Interviewer: The target is an ESAT-6-like protein from Micrococcaceae: MSIVQIDVEDLRAKSGAVEGSIGRLQAEVSTMEANLRQLQDTWRGQAAANFQGVLTEWRATQQRVEESLAGIRRAMDAAATQYQDAETANAAMFRF

The starting minibinder is: MIDVEEIKDPNVRFFEAAVELIAESGIDVDNEEEIEDYLDEFDEIIEKYKNGDADLIDISDRISAFNRVMIEFLEEFRN

Folding the sequences together gives this model.
């Protein structure tokens, strides 16, 4: 019998790595915006106005990446849970 | 589903707008070429992703590397 081998610990480790990536992106965005807010207090003119629009677009892109990573994390967590539930059900069957 | 080619363009525009704003302030910055190298590396990782040789985590790592260099770039401008 050929069984697809699923390593729950590897799935959970990869899910943790994705969660780490999300956290790093969020921190970087927060730091970037804090630095830019300080610069915005001294900025004037058309270049400053144009920059506001570009910053908004950049932030939206970062958020789309974070959302995609969150979806991948949820899929990995669901797979790990499903594997573990099947293992638990098999163990319970043989205990009785 | 994310379009990974849409990730590079906003980063390029963000960098270009930041450089323009800093140049109007008359401040000389040392790491502009380094940032341009990070932007060029987006093409490489995007191509690997399209070929199945990289995943979205790899894209995120490239984005994070660019973000960290941009943070340092902006902090040099503030100082």
């Amino acid at each position: 019998m050929s069984i697809v081998q699923i390593d729950v610990e590897d799935l959970r480790a990869k899910s943790g790595a994705v969660e780490g990536s999300i956290g790093r992106l969020q921190a970087e965005v927060s730091t970037m915006e804090a630095n830019l807010r300080q610069l915005q207090d001294t900025w004037r003119g058309q270049a400053a106005a144009n920059f506001q629009g570009v910053l908004t677009e950049w932030r939206a892109t970062q958020q789309r990446v974070e959302e995609s990573l969150a979806g991948i994390r949820r899929a990995m967590d669901a797979a790990a849970t499903q594997y573990q539930d099947a293992e638990t059900a098999n163990a319970a069957m043989f205990r009785f | 589903m994310i379009d990974v080619e849409e990730i590079k363009d906003p980063n390029v525009r963000f960098f270009e707008a930041a450089v323009e704003l800093i140049a109007e302030s008359g401040i000389d910055v040392d790491n502009e070429e380094e940032i341009e190298d990070y932007l060029d590396e987006f093409d490489e990782i995007i191509e690997k992703y399209k070929n199945g040789d990289a995943d979205l985590i790899d894209i995120s790592d490239r984005i994070s590397a660019f973000n960290r260099v941009m943070i340092e770039f902006l902090e040099e401008f503030r100082n």

Designer: All structures and binding outcomes here are computed, not measured.

Interviewer: The first variant has L21I and S64Y. Binder L21 rests against target W43 and A47, and S64 hydrogen-bonds to target E28. Are these edits likely to harm binding?

Designer: Yes, severely, by prediction. No reliable pose emerges, so the start remains the running best. Tyrosine may be too large to replace serine's hydrogen bond, though the branched isoleucine could also be responsible.

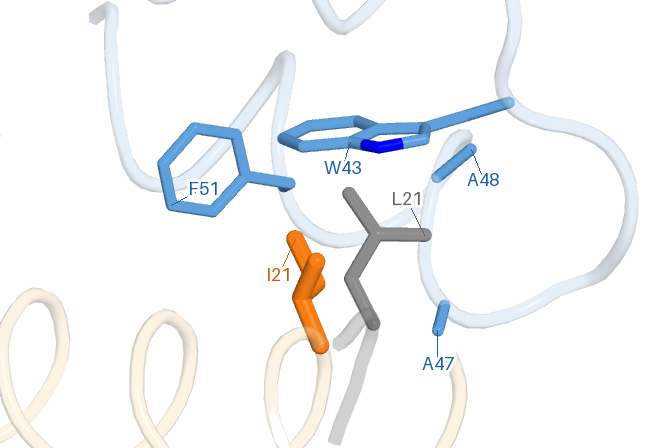
L21I by target W43, A47, A48 and F51, with the old side chain gray, the new orange and target residues blue. Dashes in these pictures mark polar contacts in a single prediction; only those that persist from model to model count as bonds in the text.

Interviewer: Categorise L74Y with E75Q. Binder L74 lies on target M32 and L36, while E75 grazes target N35.

Designer: Strongly affinity-reducing in the prediction, with no dependable pose. Tyrosine's ring and hydroxyl may fit that greasy patch poorly.

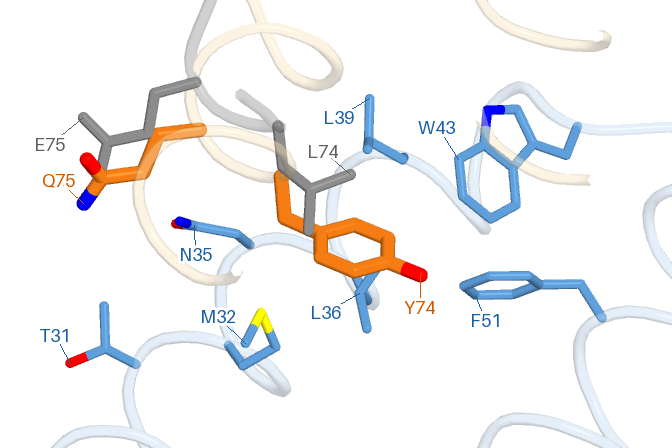
L74Y and E75Q, laid onto the earlier pose, near target M32, N35 and L36.

Interviewer: Binder I57 touches target V18, and I63 touches target L25. How does I57L with I63M stack up against the running best?

Designer: Far ahead in predicted binding, so both edits carry forward. L57 covers target A17 and V18, M63 reaches target Q62 and V65, and binder S60 gains a hydrogen bond to target S21. Shedding branching near the backbone may help this helix settle, but neither edit is isolated.

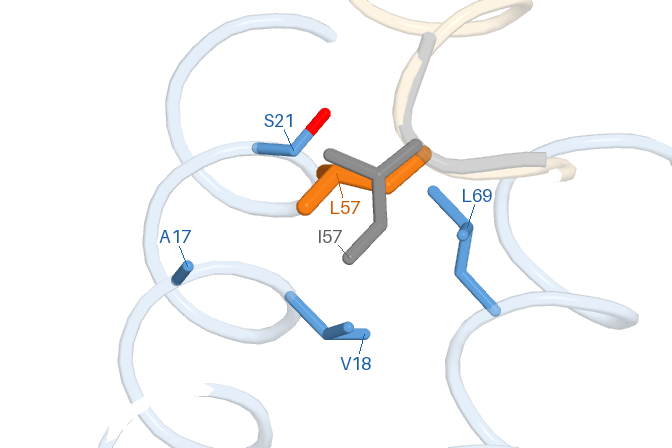
I57L beside target A17, V18 and S21.

Interviewer: Next are L21F and R68A. Binder L21 now sits among target W43, A47, A48 and F51, and R68 forms a salt bridge with target E28. Likely harmful?

Designer: Yes, binding is predicted to weaken, so neither stays. F21 touches only target W43, and A68 has no lasting contact. Poorer packing and the missing charge pair could both contribute.

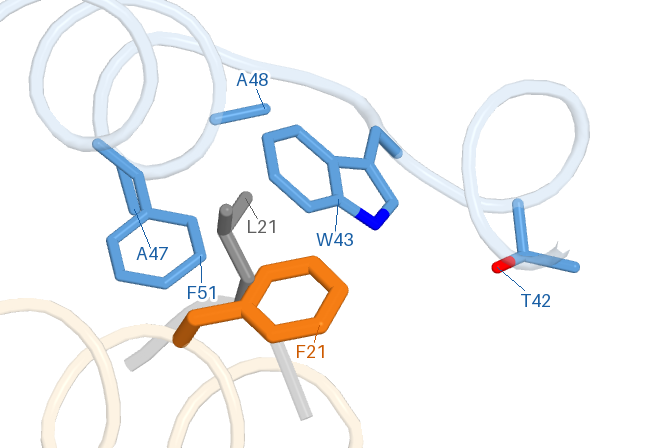
L21F near target W43, A47, A48 and F51.

Interviewer: How would you categorise F14M, L21F and Y38K? Binder F14 spans target M32, L36, F51, V54, L55 and W58, L21 occupies the patch around target W43, and Y38 has no regular partner.

Designer: Affinity-reducing, as modelled, and set aside. M14 keeps target F51 and W58, F21 keeps target W43 and A47, and K38 stays clear. Reduced hydrophobic coverage may be the cost.

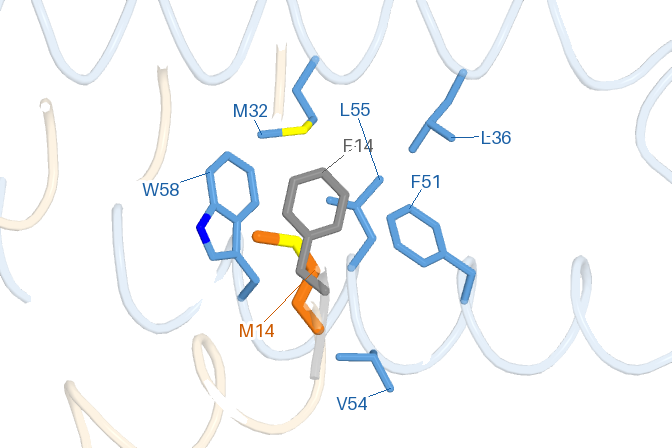
F14M among target M32, F51, L55 and W58.

Interviewer: Binder L57 covers target A17 and V18, and N67 hydrogen-bonds to target E28 and Q62. Where does L57E with N67A stand?

Designer: Far behind in the prediction, without a credible pose. Glutamate brings charge to a nonpolar patch, and alanine cannot make those bonds. Either might be enough.

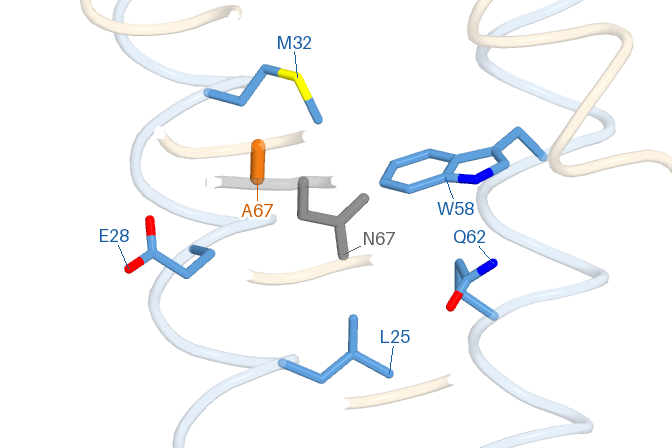
N67A near target E28, M32 and Q62.

Interviewer: Would P10F, S60A and L74I hurt? Binder P10 touches target T61, S60 bonds to target S21, and L74 contacts target L36.

Designer: Yes, a loss is expected. F10 reaches target V54, E57 and W58, and I74 meets target M32, L36 and F51, but A60 only brushes its neighbours. The added packing may not repay the lost hydroxyl.

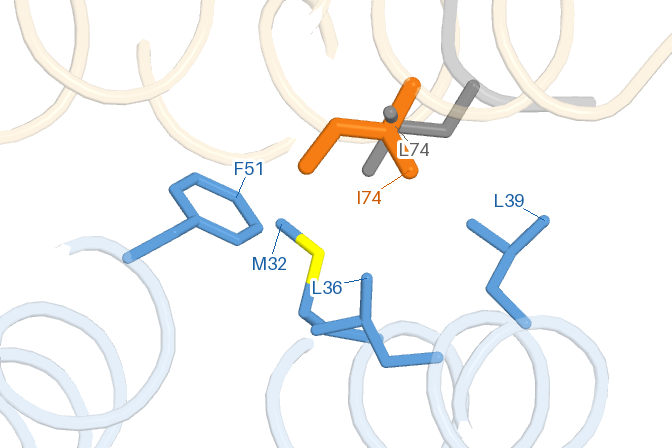
L74I near target M32, L36 and F51.

Interviewer: Categorise I2M, F14H and F77V. Binder I2 touches target R64 and V65, F14 fills the patch around target F51 and W58, and F77 skims target L39.

Designer: Predicted affinity-neutral, so the running best stands. H14 retains target F51, V54 and W58, M2 adds target S68, and V77 meets target L39 and W43. Gains at the ends may offset a smaller central footprint.

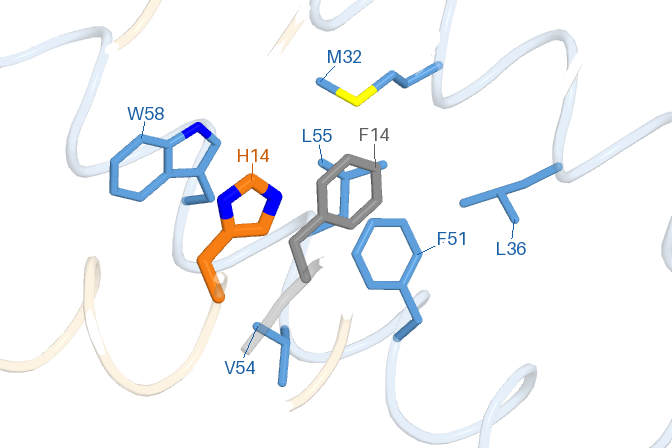
F14H near target F51, V54 and W58.

Interviewer: How do N11L, L21A and N67V compare? Binder N11 hydrogen-bonds to target W58, L21 nestles by target W43, and N67 bonds to target E28 and Q62.

Designer: Far behind, with no trustworthy pose predicted. Removing both amides and shrinking a hydrophobic anchor probably takes away too much.

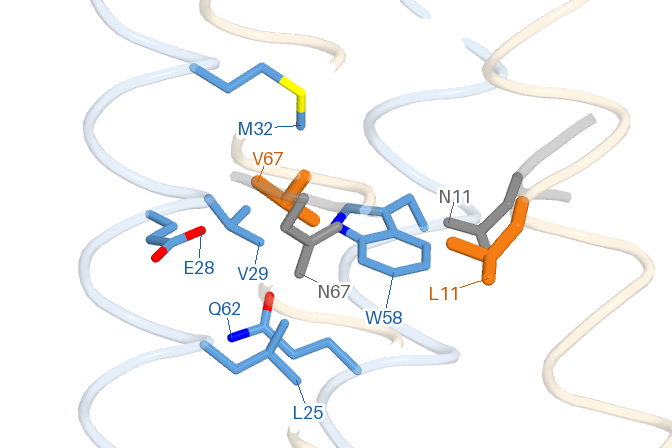
N67V and N11L near target E28, W58 and Q62.

Interviewer: Are R68S and L74I likely to be damaging? Binder R68 pairs with target E28, and L74 leans on target L36.

Designer: Yes, the predicted loss is large. S68 loses steady contact and I74 moves to target L39. Serine cannot replace the salt bridge, which may matter alongside the altered packing.

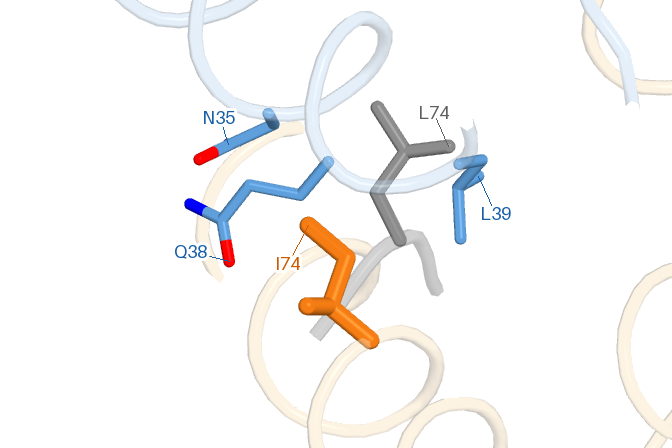
L74I, with the old binder laid onto the new pose, near target N35, Q38 and L39.

Interviewer: Which category fits P10L with F14Y? Binder P10 meets target T61, and F14 covers the patch from target M32 to W58.

Designer: Affinity-reducing, by prediction. L10 adds target E57 and W58, but Y14 loses target M32, L36 and L55. Its hydroxyl may sit awkwardly there, or proline may shape the first helix usefully.

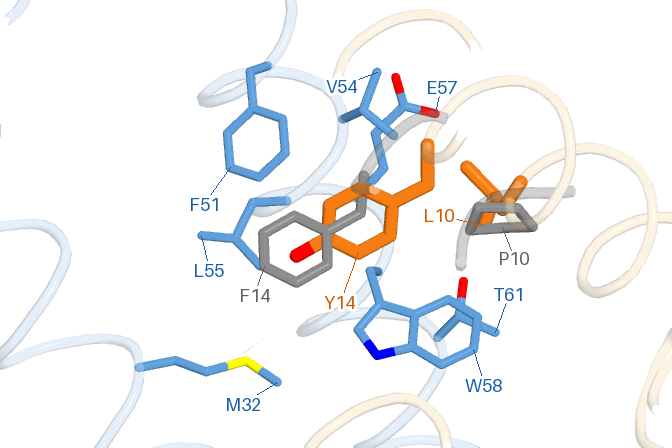
F14Y and P10L near target F51, V54, W58 and T61.

Interviewer: Binder N11 bonds to target W58, and A18 touches target F51. How does N11A with A18V fare?

Designer: Roughly level in computed binding, and not adopted. A11 lies against target W58, and V18 still meets target F51. That hydrogen bond seems dispensable.

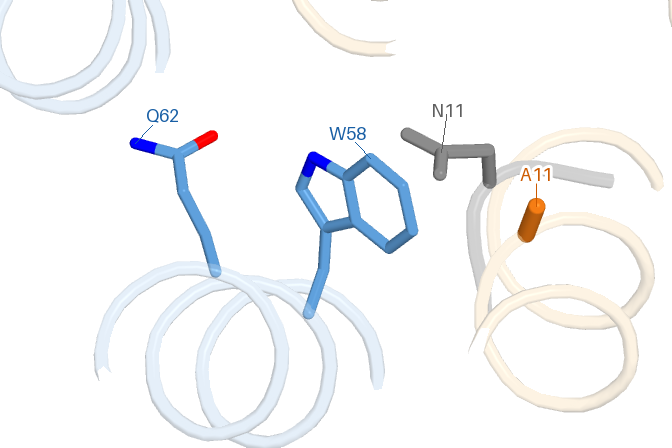
N11A near target W58 and Q62.

Interviewer: Might A17I, L21Y and L74I do harm? Binder A17 touches target F51 and V54, L21 sits by target W43 and A47, and L74 meets target L36.

Designer: Yes, a great deal in the prediction, and the pose shifts. I17 keeps only target V54, Y21 only target W43, and I74 stays on target L36. Added bulk may push the first helix away.

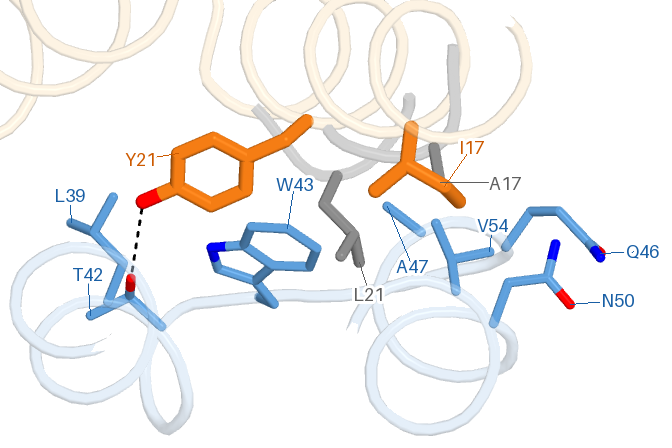
L21Y and A17I near target W43, A47 and V54.

Interviewer: Categorise L56D with E75K. Binder L56 lies against target S68, L69 and I72, and E75 hydrogen-bonds to target N35.

Designer: Sharply affinity-reducing, as computed. D56 bonds to target S68 and still touches target I72 but loses L69, while K75 hardly reaches target N35. Charge beside those hydrophobic residues is a plausible penalty.

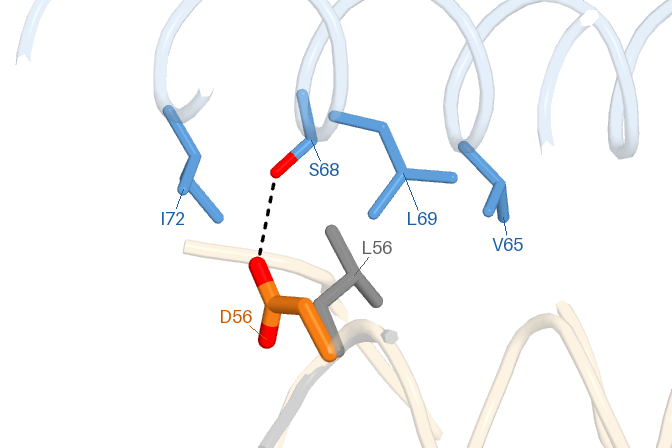
L56D near target S68, L69 and I72.

Interviewer: How do F14M, A54V and E75Q stack up? Binder F14 covers the patch around target F51, loop residue A54 has no steady partner, and E75 bonds to target N35.

Designer: Ahead in predicted binding, so all three join the running best. M14 contacts target F51, V54, L55 and W58, V54 of the binder stays clear, and Q75 grazes target N35. Binder M1 gains target S68, and E6 pairs with target R64. The fit may adjust overall, but F14M also appeared in a losing variant, and the contacts single out no cause.

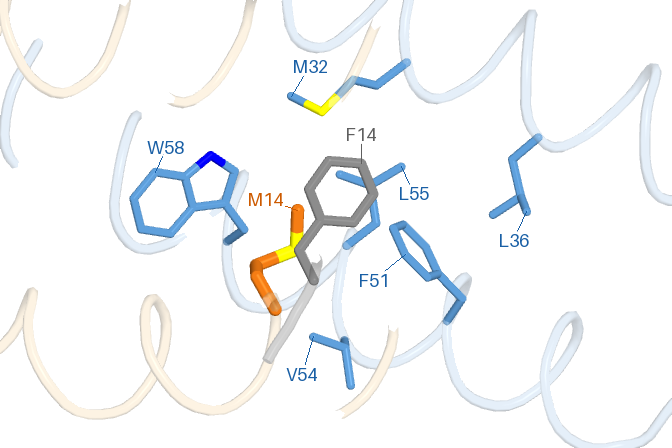
F14M beside target F51, V54, L55 and W58.

Interviewer: Are N51K and R78M likely to hurt? Binder N51 has no regular target contact, and R78 hydrogen-bonds to target Q38.

Designer: Yes, heavily, by prediction. K51 remains unengaged, while M78 touches target N35, Q38 and L39 without the bond. Packing may be a poor substitute for arginine's polar tip.

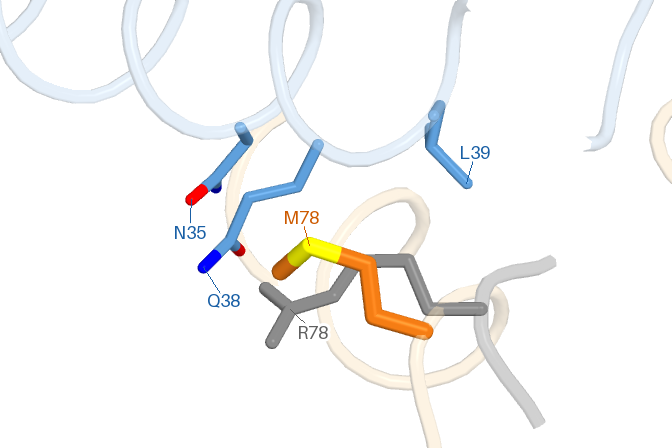
R78M near target N35, Q38 and L39.

Interviewer: Categorise M1S, E5D and P10F. Binder M1 rests on target S68 and I72, E5 has no steady partner, and P10 touches target W58 and T61.

Designer: Predicted affinity-reducing. F10 adds target E57, but neither S1 nor D5 holds a contact, and binder I7 loses target T61 and V65. This end of the binder seems to loosen.

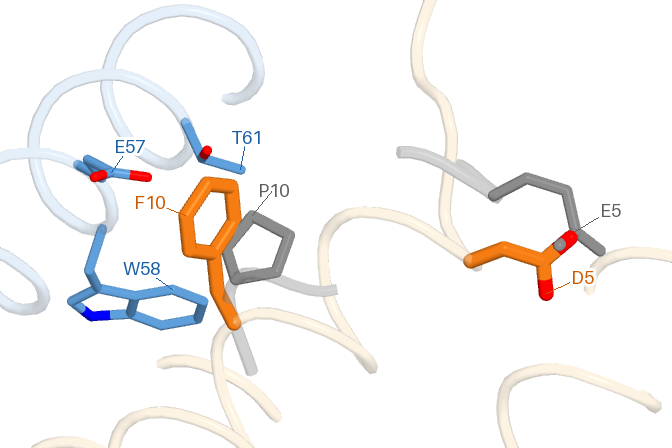
P10F and E5D near target E57, W58 and T61.

Interviewer: Where do D3T, L74I and R78M land? Binder D3 has no regular contact, L74 meets target M32, N35 and F51, and R78 bonds to target Q38.

Designer: Far behind, as modelled. T3 stays clear, I74 trades target N35 for L36, and M78 again packs without bonding. Both L74I and R78M recur in losing variants, so either could be responsible.

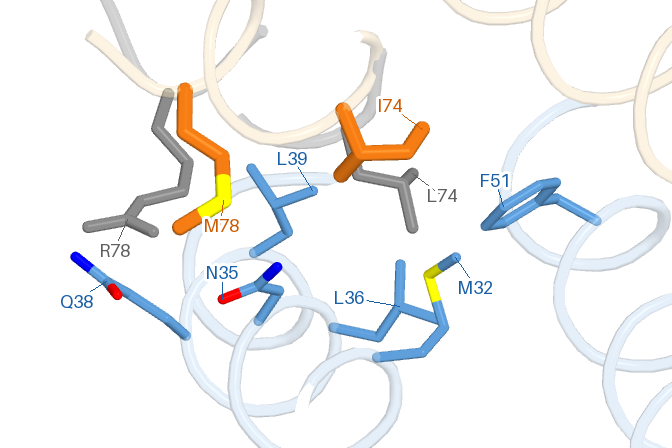
L74I and R78M near target M32, L36, Q38 and L39.

Interviewer: Which design is best overall?

Designer: The one carrying F14M, A54V, I57L, I63M and E75Q, predicted to bind far better than the start: MIDVEEIKDPNVRMFEAAVELIAESGIDVDNEEEIEDYLDEFDEIIEKYKNGDVDLLDISDRMSAFNRVMIEFLQEFRN

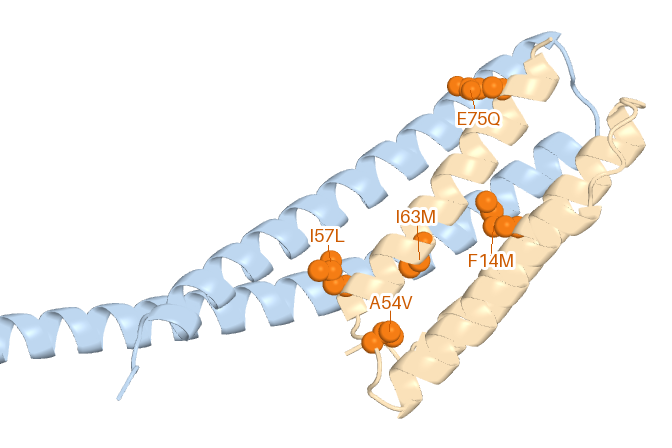
The final complex, target pale blue and binder pale orange, with side chains that differ from the start as orange spheres.

Interviewer: What does this target want from a binder?

Designer: The predictions favor flexible, medium-sized hydrophobic side chains along its helices: methionine at binder 14 and 63 around target W58, and leucine at 21, 56, 57 and 74, facing target A47, L69, V18 and M32 respectively. They also favor polar partners, with binder S60 for target S21, S64, N67 and R68 for target E28, and R78 for target Q38.

Since edits always came in groups, the warnings are inferences. Avoid acids at binder 56 and 57, aromatics at 21, replacements for P10 or L74, and stripping those polar partners. Extra contacts alone do not ensure better predicted binding.